Reshaping an antibody against a bacterial DUF3862 protein

The surface we are looking at belongs to a bacterial DUF3862 domain-containing protein. Our binder, an antibody Fv, covered a patch of its beta strands and neighboring loops, where leucines and a tyrosine lay among histidines, lysines and small polar side chains.

Here is the target: MKKLLTAAALLTLVGCSKVSLENYNKLEVGMDKAEVENILGSADNCEEKTLHTNCIWGSEDKHIKVTLLSDKVTLYSKKGLN

And here is the starting antibody: VH: QVQLQESGPGLVKPSETLSLTCTVSGFSVGSNVWHWVRQAPGKGLEWLGVISPGGLTYYNTPFTSRLTISVDTSKNQFSLKLSSVTAADTAVYYCARQDRLALDHWGQGTLVTVSS VL: EIVLTQSPDFQSVTPKEKVTITCRASQSVGGNLHWYQQKPDQSPKLLIKHATTLASGIPSRFSGSGSGTDFTLTINSLEAEDAATYYCQQYYDWPATFGQGTKLEIK

Here is the predicted structure of the unmutated complex.
């Protein structure tokens, strides 16, 4: 019972994420941060660099990463999406 | 058909500014992402920088103080200026288009020699 | 910055052999790694995008694999025209970087 509930809870948390190939495919260079957040929700973590900011949605093994310069998308990438 | 062609002086004196233009056909220069890449004789590819729609630029770390990339939508061109050149800047310079984060179209390249 | 290290730097190859070239990233780049072919005196040409996807017009003897830090370009039955220098590239983070290149020559 407890192990099955734990497994179901983990799948549910992952399944509620907006980290998906469909949403990844909506990203474009030049989008404002607000537009990205309308698609993906709030970033799980953002790291400030000297000239740009890297933000991540999801986990190490399944994520979308967006790089922002002056609050606009300049790069984006995915891992583990299907 | 997308075509990119680099143009500019083949010889530049040390301490002067290297200036190149990439002429684009088949795509609007203002709506696409454009890169400059160079290759010193006998060496590998070196990424210089990018310009995105809206004039958003990012330059490789060694070039942040010397490099300017700009767009001229009226001529459908983008350009590179590299100031204070030395012999180490002698290279073939390529312009390229980014599509979904890969460089899918490249110009033919133009050799620029920095010599007295 | 993310450093890409290719192996080998140079390889003398025989037609019809299977050839493997590797690219190792200093940190994970996910699947955001691309391969280019540059024949002598020519511009680079996109071969493989996003680690595994053949670019348009590229023969099926080329394939790419890997994710994270370790990537491989494979030529399953080498042809003479495949003699070239091959570069990997990442766009996971700025600045974009290239590997140092792998030169293939025909024996």

Every complex here was modeled, and every binding outcome was predicted from those models rather than measured. I will mark heavy-chain residues H: and light-chain residues L:, leaving target residues bare. Numbering runs sequentially along each chain. Each variant was made from, and compared with, the best design so far, which I call the incumbent.

We begin in CDR-H2, where, as a result of H:S52R, much of the predicted affinity was lost. The serine had only brushed V29 and T74, and with arginine the antibody could not be placed reliably. A long, charged side chain probably suited that small, partly nonpolar patch badly.

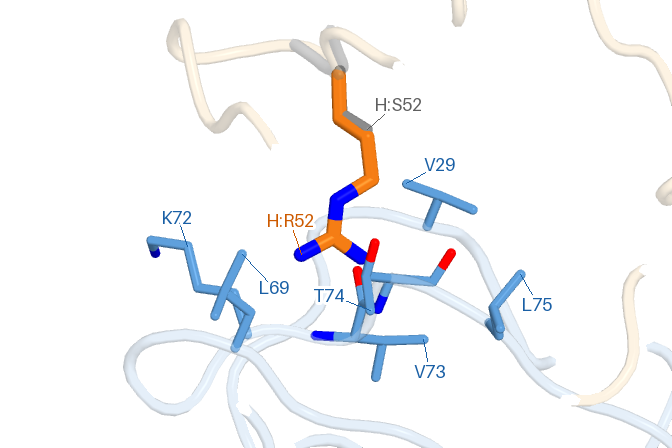
H:S52R is overlaid on the earlier pose near V29 and T74, with the old side chain gray, the new one orange and target residues blue. Each close-up shows one of several predicted models, with close polar atoms joined by dashes; only those that persist from model to model count as bonds in the text.

For L:Y92F, in CDR-L3, the computed verdict on binding was far worse. The tyrosine had rested against K65 and S77, with its backbone hydrogen-bonded to K65. Phenylalanine removed only the hydroxyl, yet no dependable complex emerged. The polar tip may have mattered, although those contacts did not explain so large a loss.

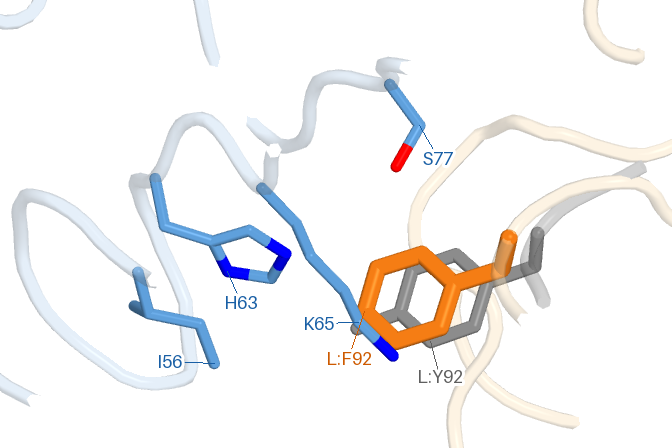
L:Y92F is shown beside H63, K65 and S77.

The H:R100K variant, in CDR-H3, was predicted to bind about as well as the incumbent. Arginine had lain against Y76 and hydrogen-bonded to it, whereas lysine made no lasting contact. Elsewhere, L:N32 gained a hydrogen bond to S77 and L:D93 a salt bridge with K49, perhaps in compensation. The incumbent kept its arginine.

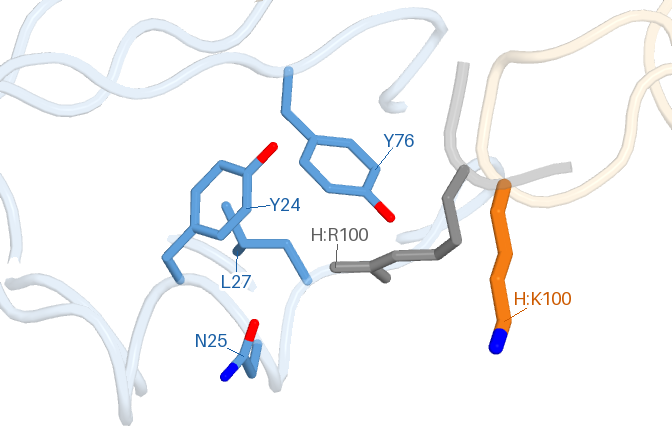
H:R100K is shown near L27 and Y76.

With H:R100F, modeled affinity fell sharply. An aromatic ring might have stacked on Y76, the arginine's partner, but the model found no convincing arrangement. Since lysine had been tolerated without holding Y76, I would suspect the loss of charge or polarity.

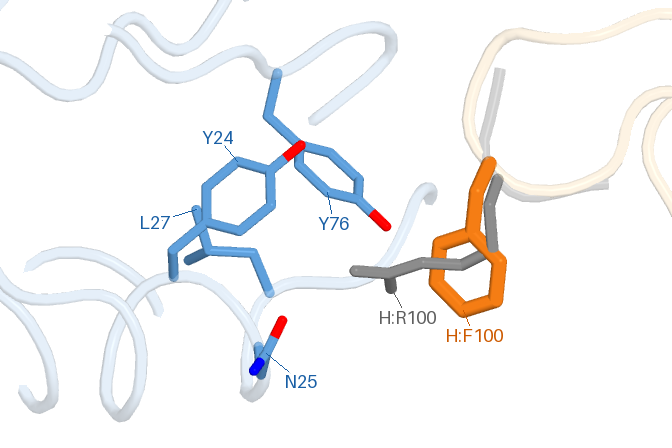
H:R100F is overlaid on the earlier pose near L27 and Y76.

The verdict on L:D93S, in CDR-L3, was much weaker predicted binding. Aspartate had hydrogen-bonded to both H52 and N54, and the serine variant had no trustworthy placement. Serine can form hydrogen bonds too, but one short, neutral hydroxyl probably could not stand in for a carboxylate.

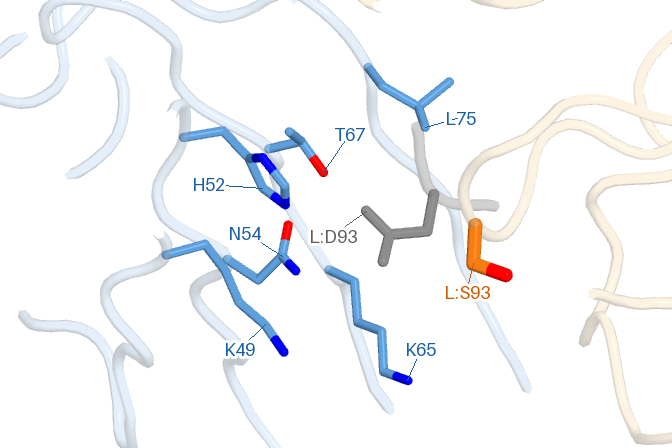
L:D93S is shown with K49, H52 and N54.

The L:D93E variant was expected to bind far less avidly than the incumbent. Glutamate kept the charge and added one methylene, yet the binding geometry became uncertain. This suggested that bonding to H52 and N54 depended on the aspartate's exact reach.

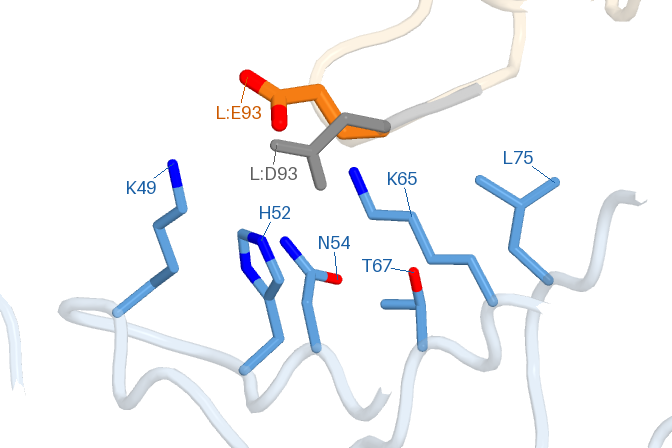
L:D93E is shown with K49, H52 and N54.

As a result of L:D93H, predicted affinity dropped steeply. No reliable complex remained to inspect, but a bulkier, mostly neutral ring was presumably a poor replacement for the compact acid at H52 and N54.

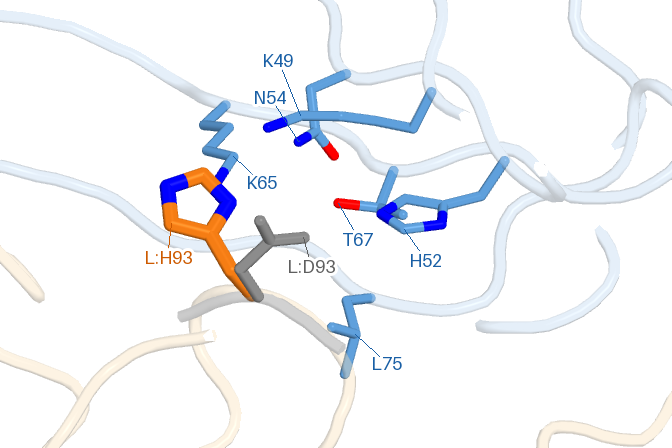
L:D93H is overlaid on the earlier pose beside H52 and N54.

For L:W94M, one residue along, the computed verdict was greatly worsened binding. Tryptophan had covered T74 and L75 and hydrogen-bonded to T74. Flexible methionine offered neither the broad ring nor its hydrogen-bond donor, but with the variant's position unresolved, I cannot say which difference, if either, was responsible.

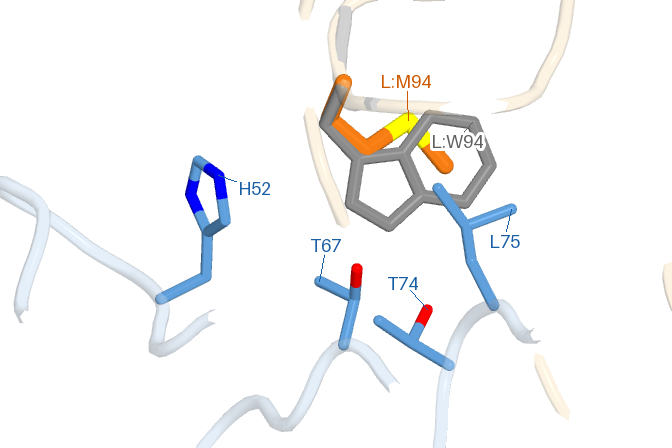
L:W94M is overlaid on the earlier pose beside T74 and L75.

The L:G30R variant, in CDR-L1, was likely to bind much less avidly than the incumbent. Glycine had just grazed K78 and K79, and with arginine the model settled on no clear docking. Bringing a positive charge toward two lysines plausibly caused repulsion.

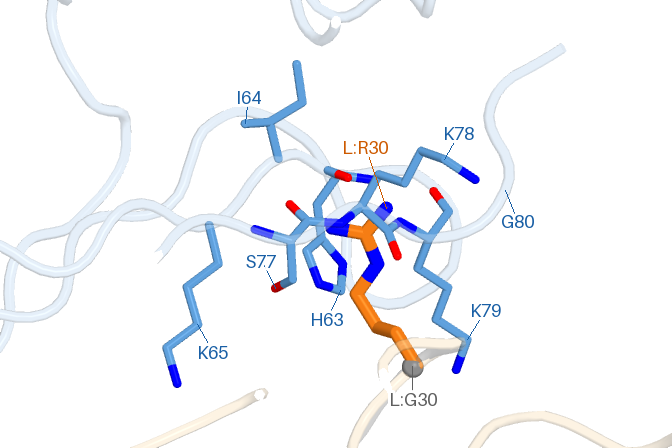
L:G30R is overlaid on the earlier pose near H63, S77, K78 and K79.

Back in CDR-L3, L:Y92I cost a great deal of predicted affinity. A branched aliphatic group replaced the ring that had lain along K65 and S77, and the complex became poorly defined. Taken with phenylalanine, this suggested that hydrophobic bulk alone did not satisfy this position.

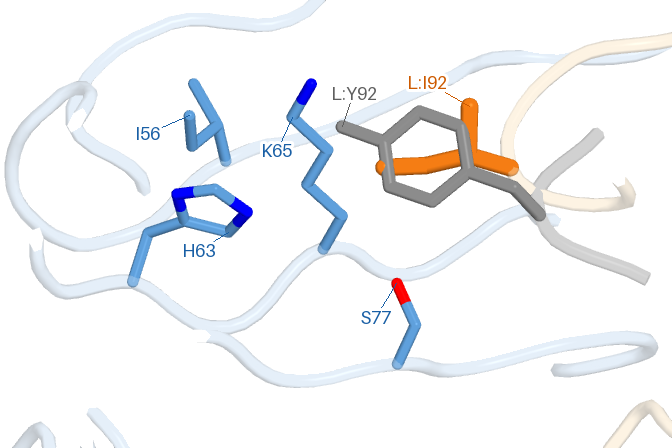
L:Y92I is shown beside H63, K65 and S77.

On L:G31Y, in CDR-L1, the verdict was far poorer modeled binding. Glycine had made only glancing contact with K78, and the tyrosine variant could not be positioned with confidence. The large ring may have crowded the loop while offering the lysine no opposite charge.

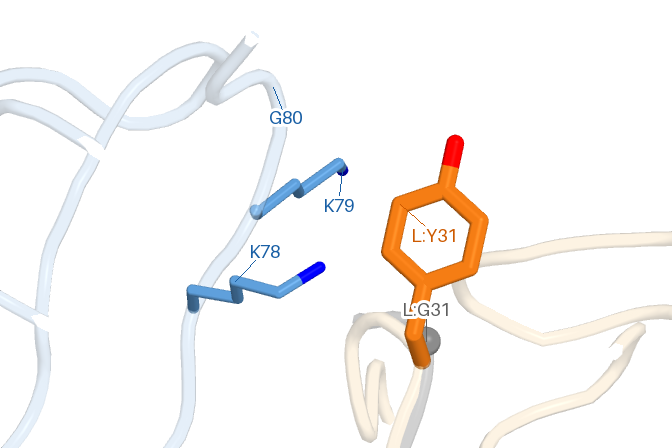
L:G31Y is overlaid on the earlier pose near K78 and K79.

The H:R100L variant was predicted to bind far more weakly than the incumbent. Leucine could not reproduce the arginine's hydrogen bond to Y76, and no credible complex appeared. Both hydrophobic replacements had now fared badly where lysine held level, pointing to a preference for a positive, or at least polar, side chain.

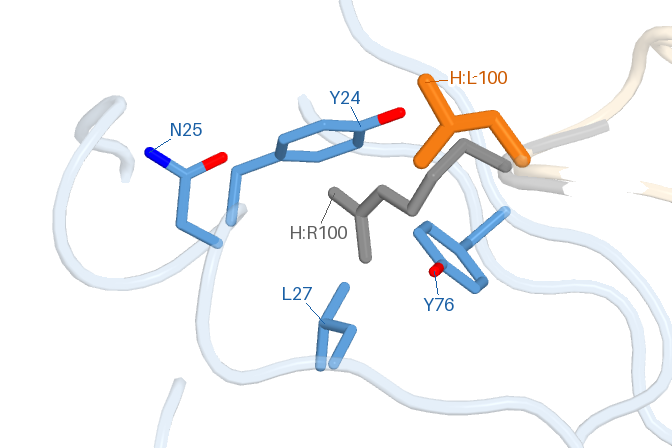
H:R100L is overlaid on the earlier pose near L27 and Y76.

As a result of L:G31E, predicted affinity was gained. Where glycine had scarcely reached K78, glutamate formed a salt bridge with it. So there was room for a side chain here, and the contrast with tyrosine suggested that flexibility and negative charge made the difference. This variant became the incumbent.

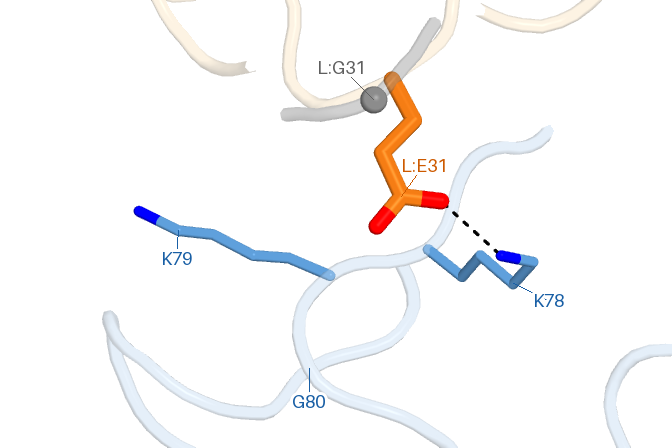
L:G31E is shown near K78 and K79.

For L:G30D, made next door to that glutamate, the computed verdict was greatly improved binding. In the incumbent, this glycine had no persistent contact with the target. Aspartate hydrogen-bonded to H63 and S77 and nestled against both, as well as K78. A short acid apparently fitted these polar partners and their lysine-rich surroundings, where arginine had brought the opposite charge. Both acidic substitutions were carried forward.

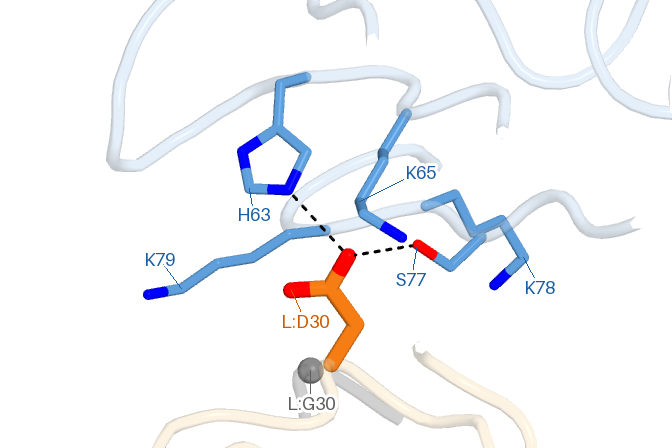
L:G30D is shown among H63, S77 and K78.

The H:S52Y variant was expected to bind more avidly than the incumbent. Tyrosine packed against V29 and T74, which serine had merely skimmed, and H:L56 picked up contact with S70. There was a price: H:V33 lost touch with V29, while H:R100 gave up its packing on Y76 and a hydrogen bond it had by then made to the backbone of L27. A neutral ring probably covered this patch in a way that charged arginine could not. The substitution joined the incumbent.

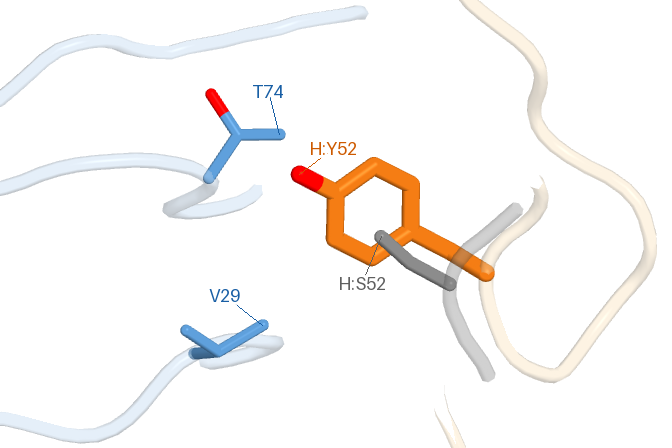
H:S52Y is shown with V29 and T74.

With L:Y92E, modeled affinity was lost. Glutamate made a hydrogen bond to S77, but the tyrosine's packing on K65 and S77 disappeared, along with its backbone hydrogen bond to K65. L:N32 also stopped resting on S77. Notice that no salt bridge to K65 formed, so a nearby lysine was evidently not enough to reward an acid. The tyrosine stayed.

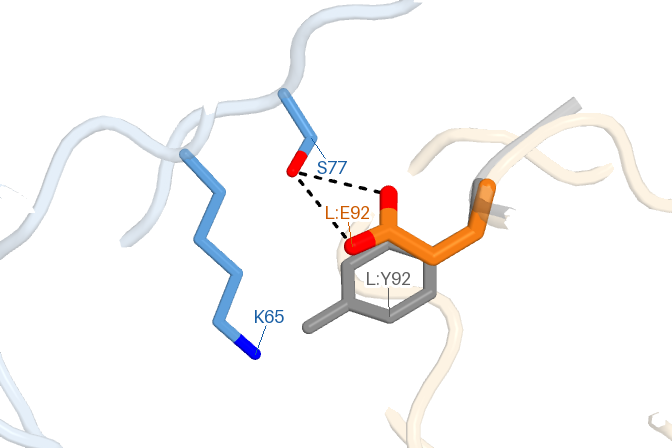
L:Y92E is shown with K65 and S77.

The verdict on L:W94L was that predicted binding held steady. Tryptophan by now touched H52, T74 and L75. Leucine kept H52 and L75 but lost both the packing and the hydrogen bond at T74, while H:R100 regained contact with Y76. Why did leucine fare so differently from methionine? Its branched shape may have fitted better, or the substitutions accepted in between may have made the interface more forgiving. These variants could not separate the two explanations, and the incumbent kept its tryptophan.

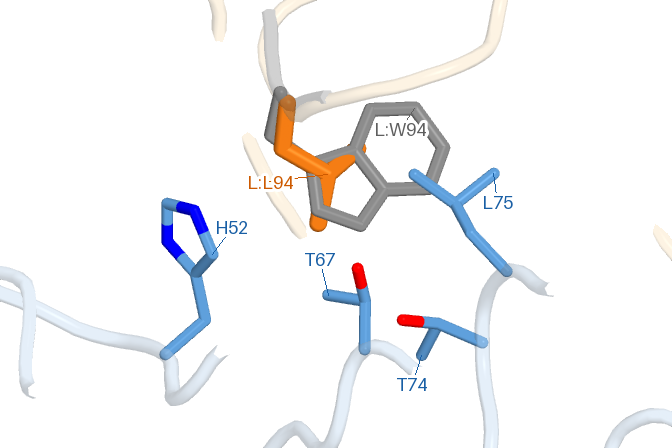
L:W94L is shown with H52, T74 and L75.

The best design overall therefore carried L:G31E, L:G30D and H:S52Y. It was predicted to bind far better than the start, with a confidently modeled interface.

Here is its sequence: VH: QVQLQESGPGLVKPSETLSLTCTVSGFSVGSNVWHWVRQAPGKGLEWLGVIYPGGLTYYNTPFTSRLTISVDTSKNQFSLKLSSVTAADTAVYYCARQDRLALDHWGQGTLVTVSS VL: EIVLTQSPDFQSVTPKEKVTITCRASQSVDENLHWYQQKPDQSPKLLIKHATTLASGIPSRFSGSGSGTDFTLTINSLEAEDAATYYCQQYYDWPATFGQGTKLEIK

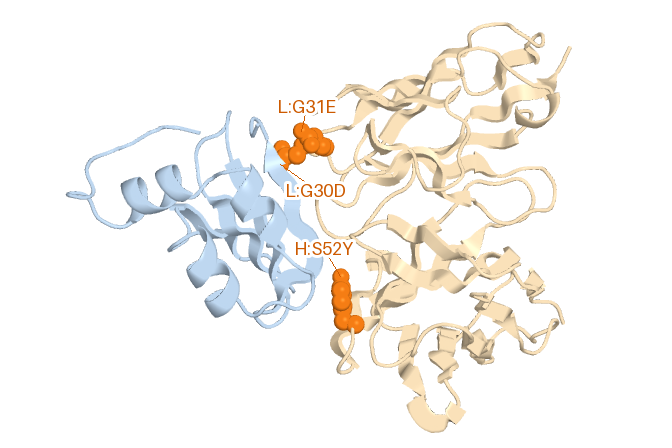
The whole final complex is shown with the target pale blue, the binder pale orange and the side chains that differ from the start as orange spheres.

So what did this target want from a binder? The predictions favored acids in CDR-L1, with aspartate at L:30 engaging H63 and S77 and glutamate at L:31 pairing with K78. In CDR-L3 they favored tyrosine at L:92, along K65 and S77, and specifically aspartate at L:93, bonded to H52 and N54. At L:94 they favored tryptophan over L75, with leucine comparable in the final background. On the heavy chain they preferred tyrosine at H:52, across V29 and T74, and arginine or lysine at H:100, even without a lasting contact. Further packing came from positions that were never varied: H:L56 and H:Y58 around L69, and H:L101 and L:Y91 on L75.

The predictions argued against arginine at L:30 or H:52, tyrosine at L:31, hydrophobic residues at H:100, methionine at L:94, and even conservative replacements at L:92 and L:93.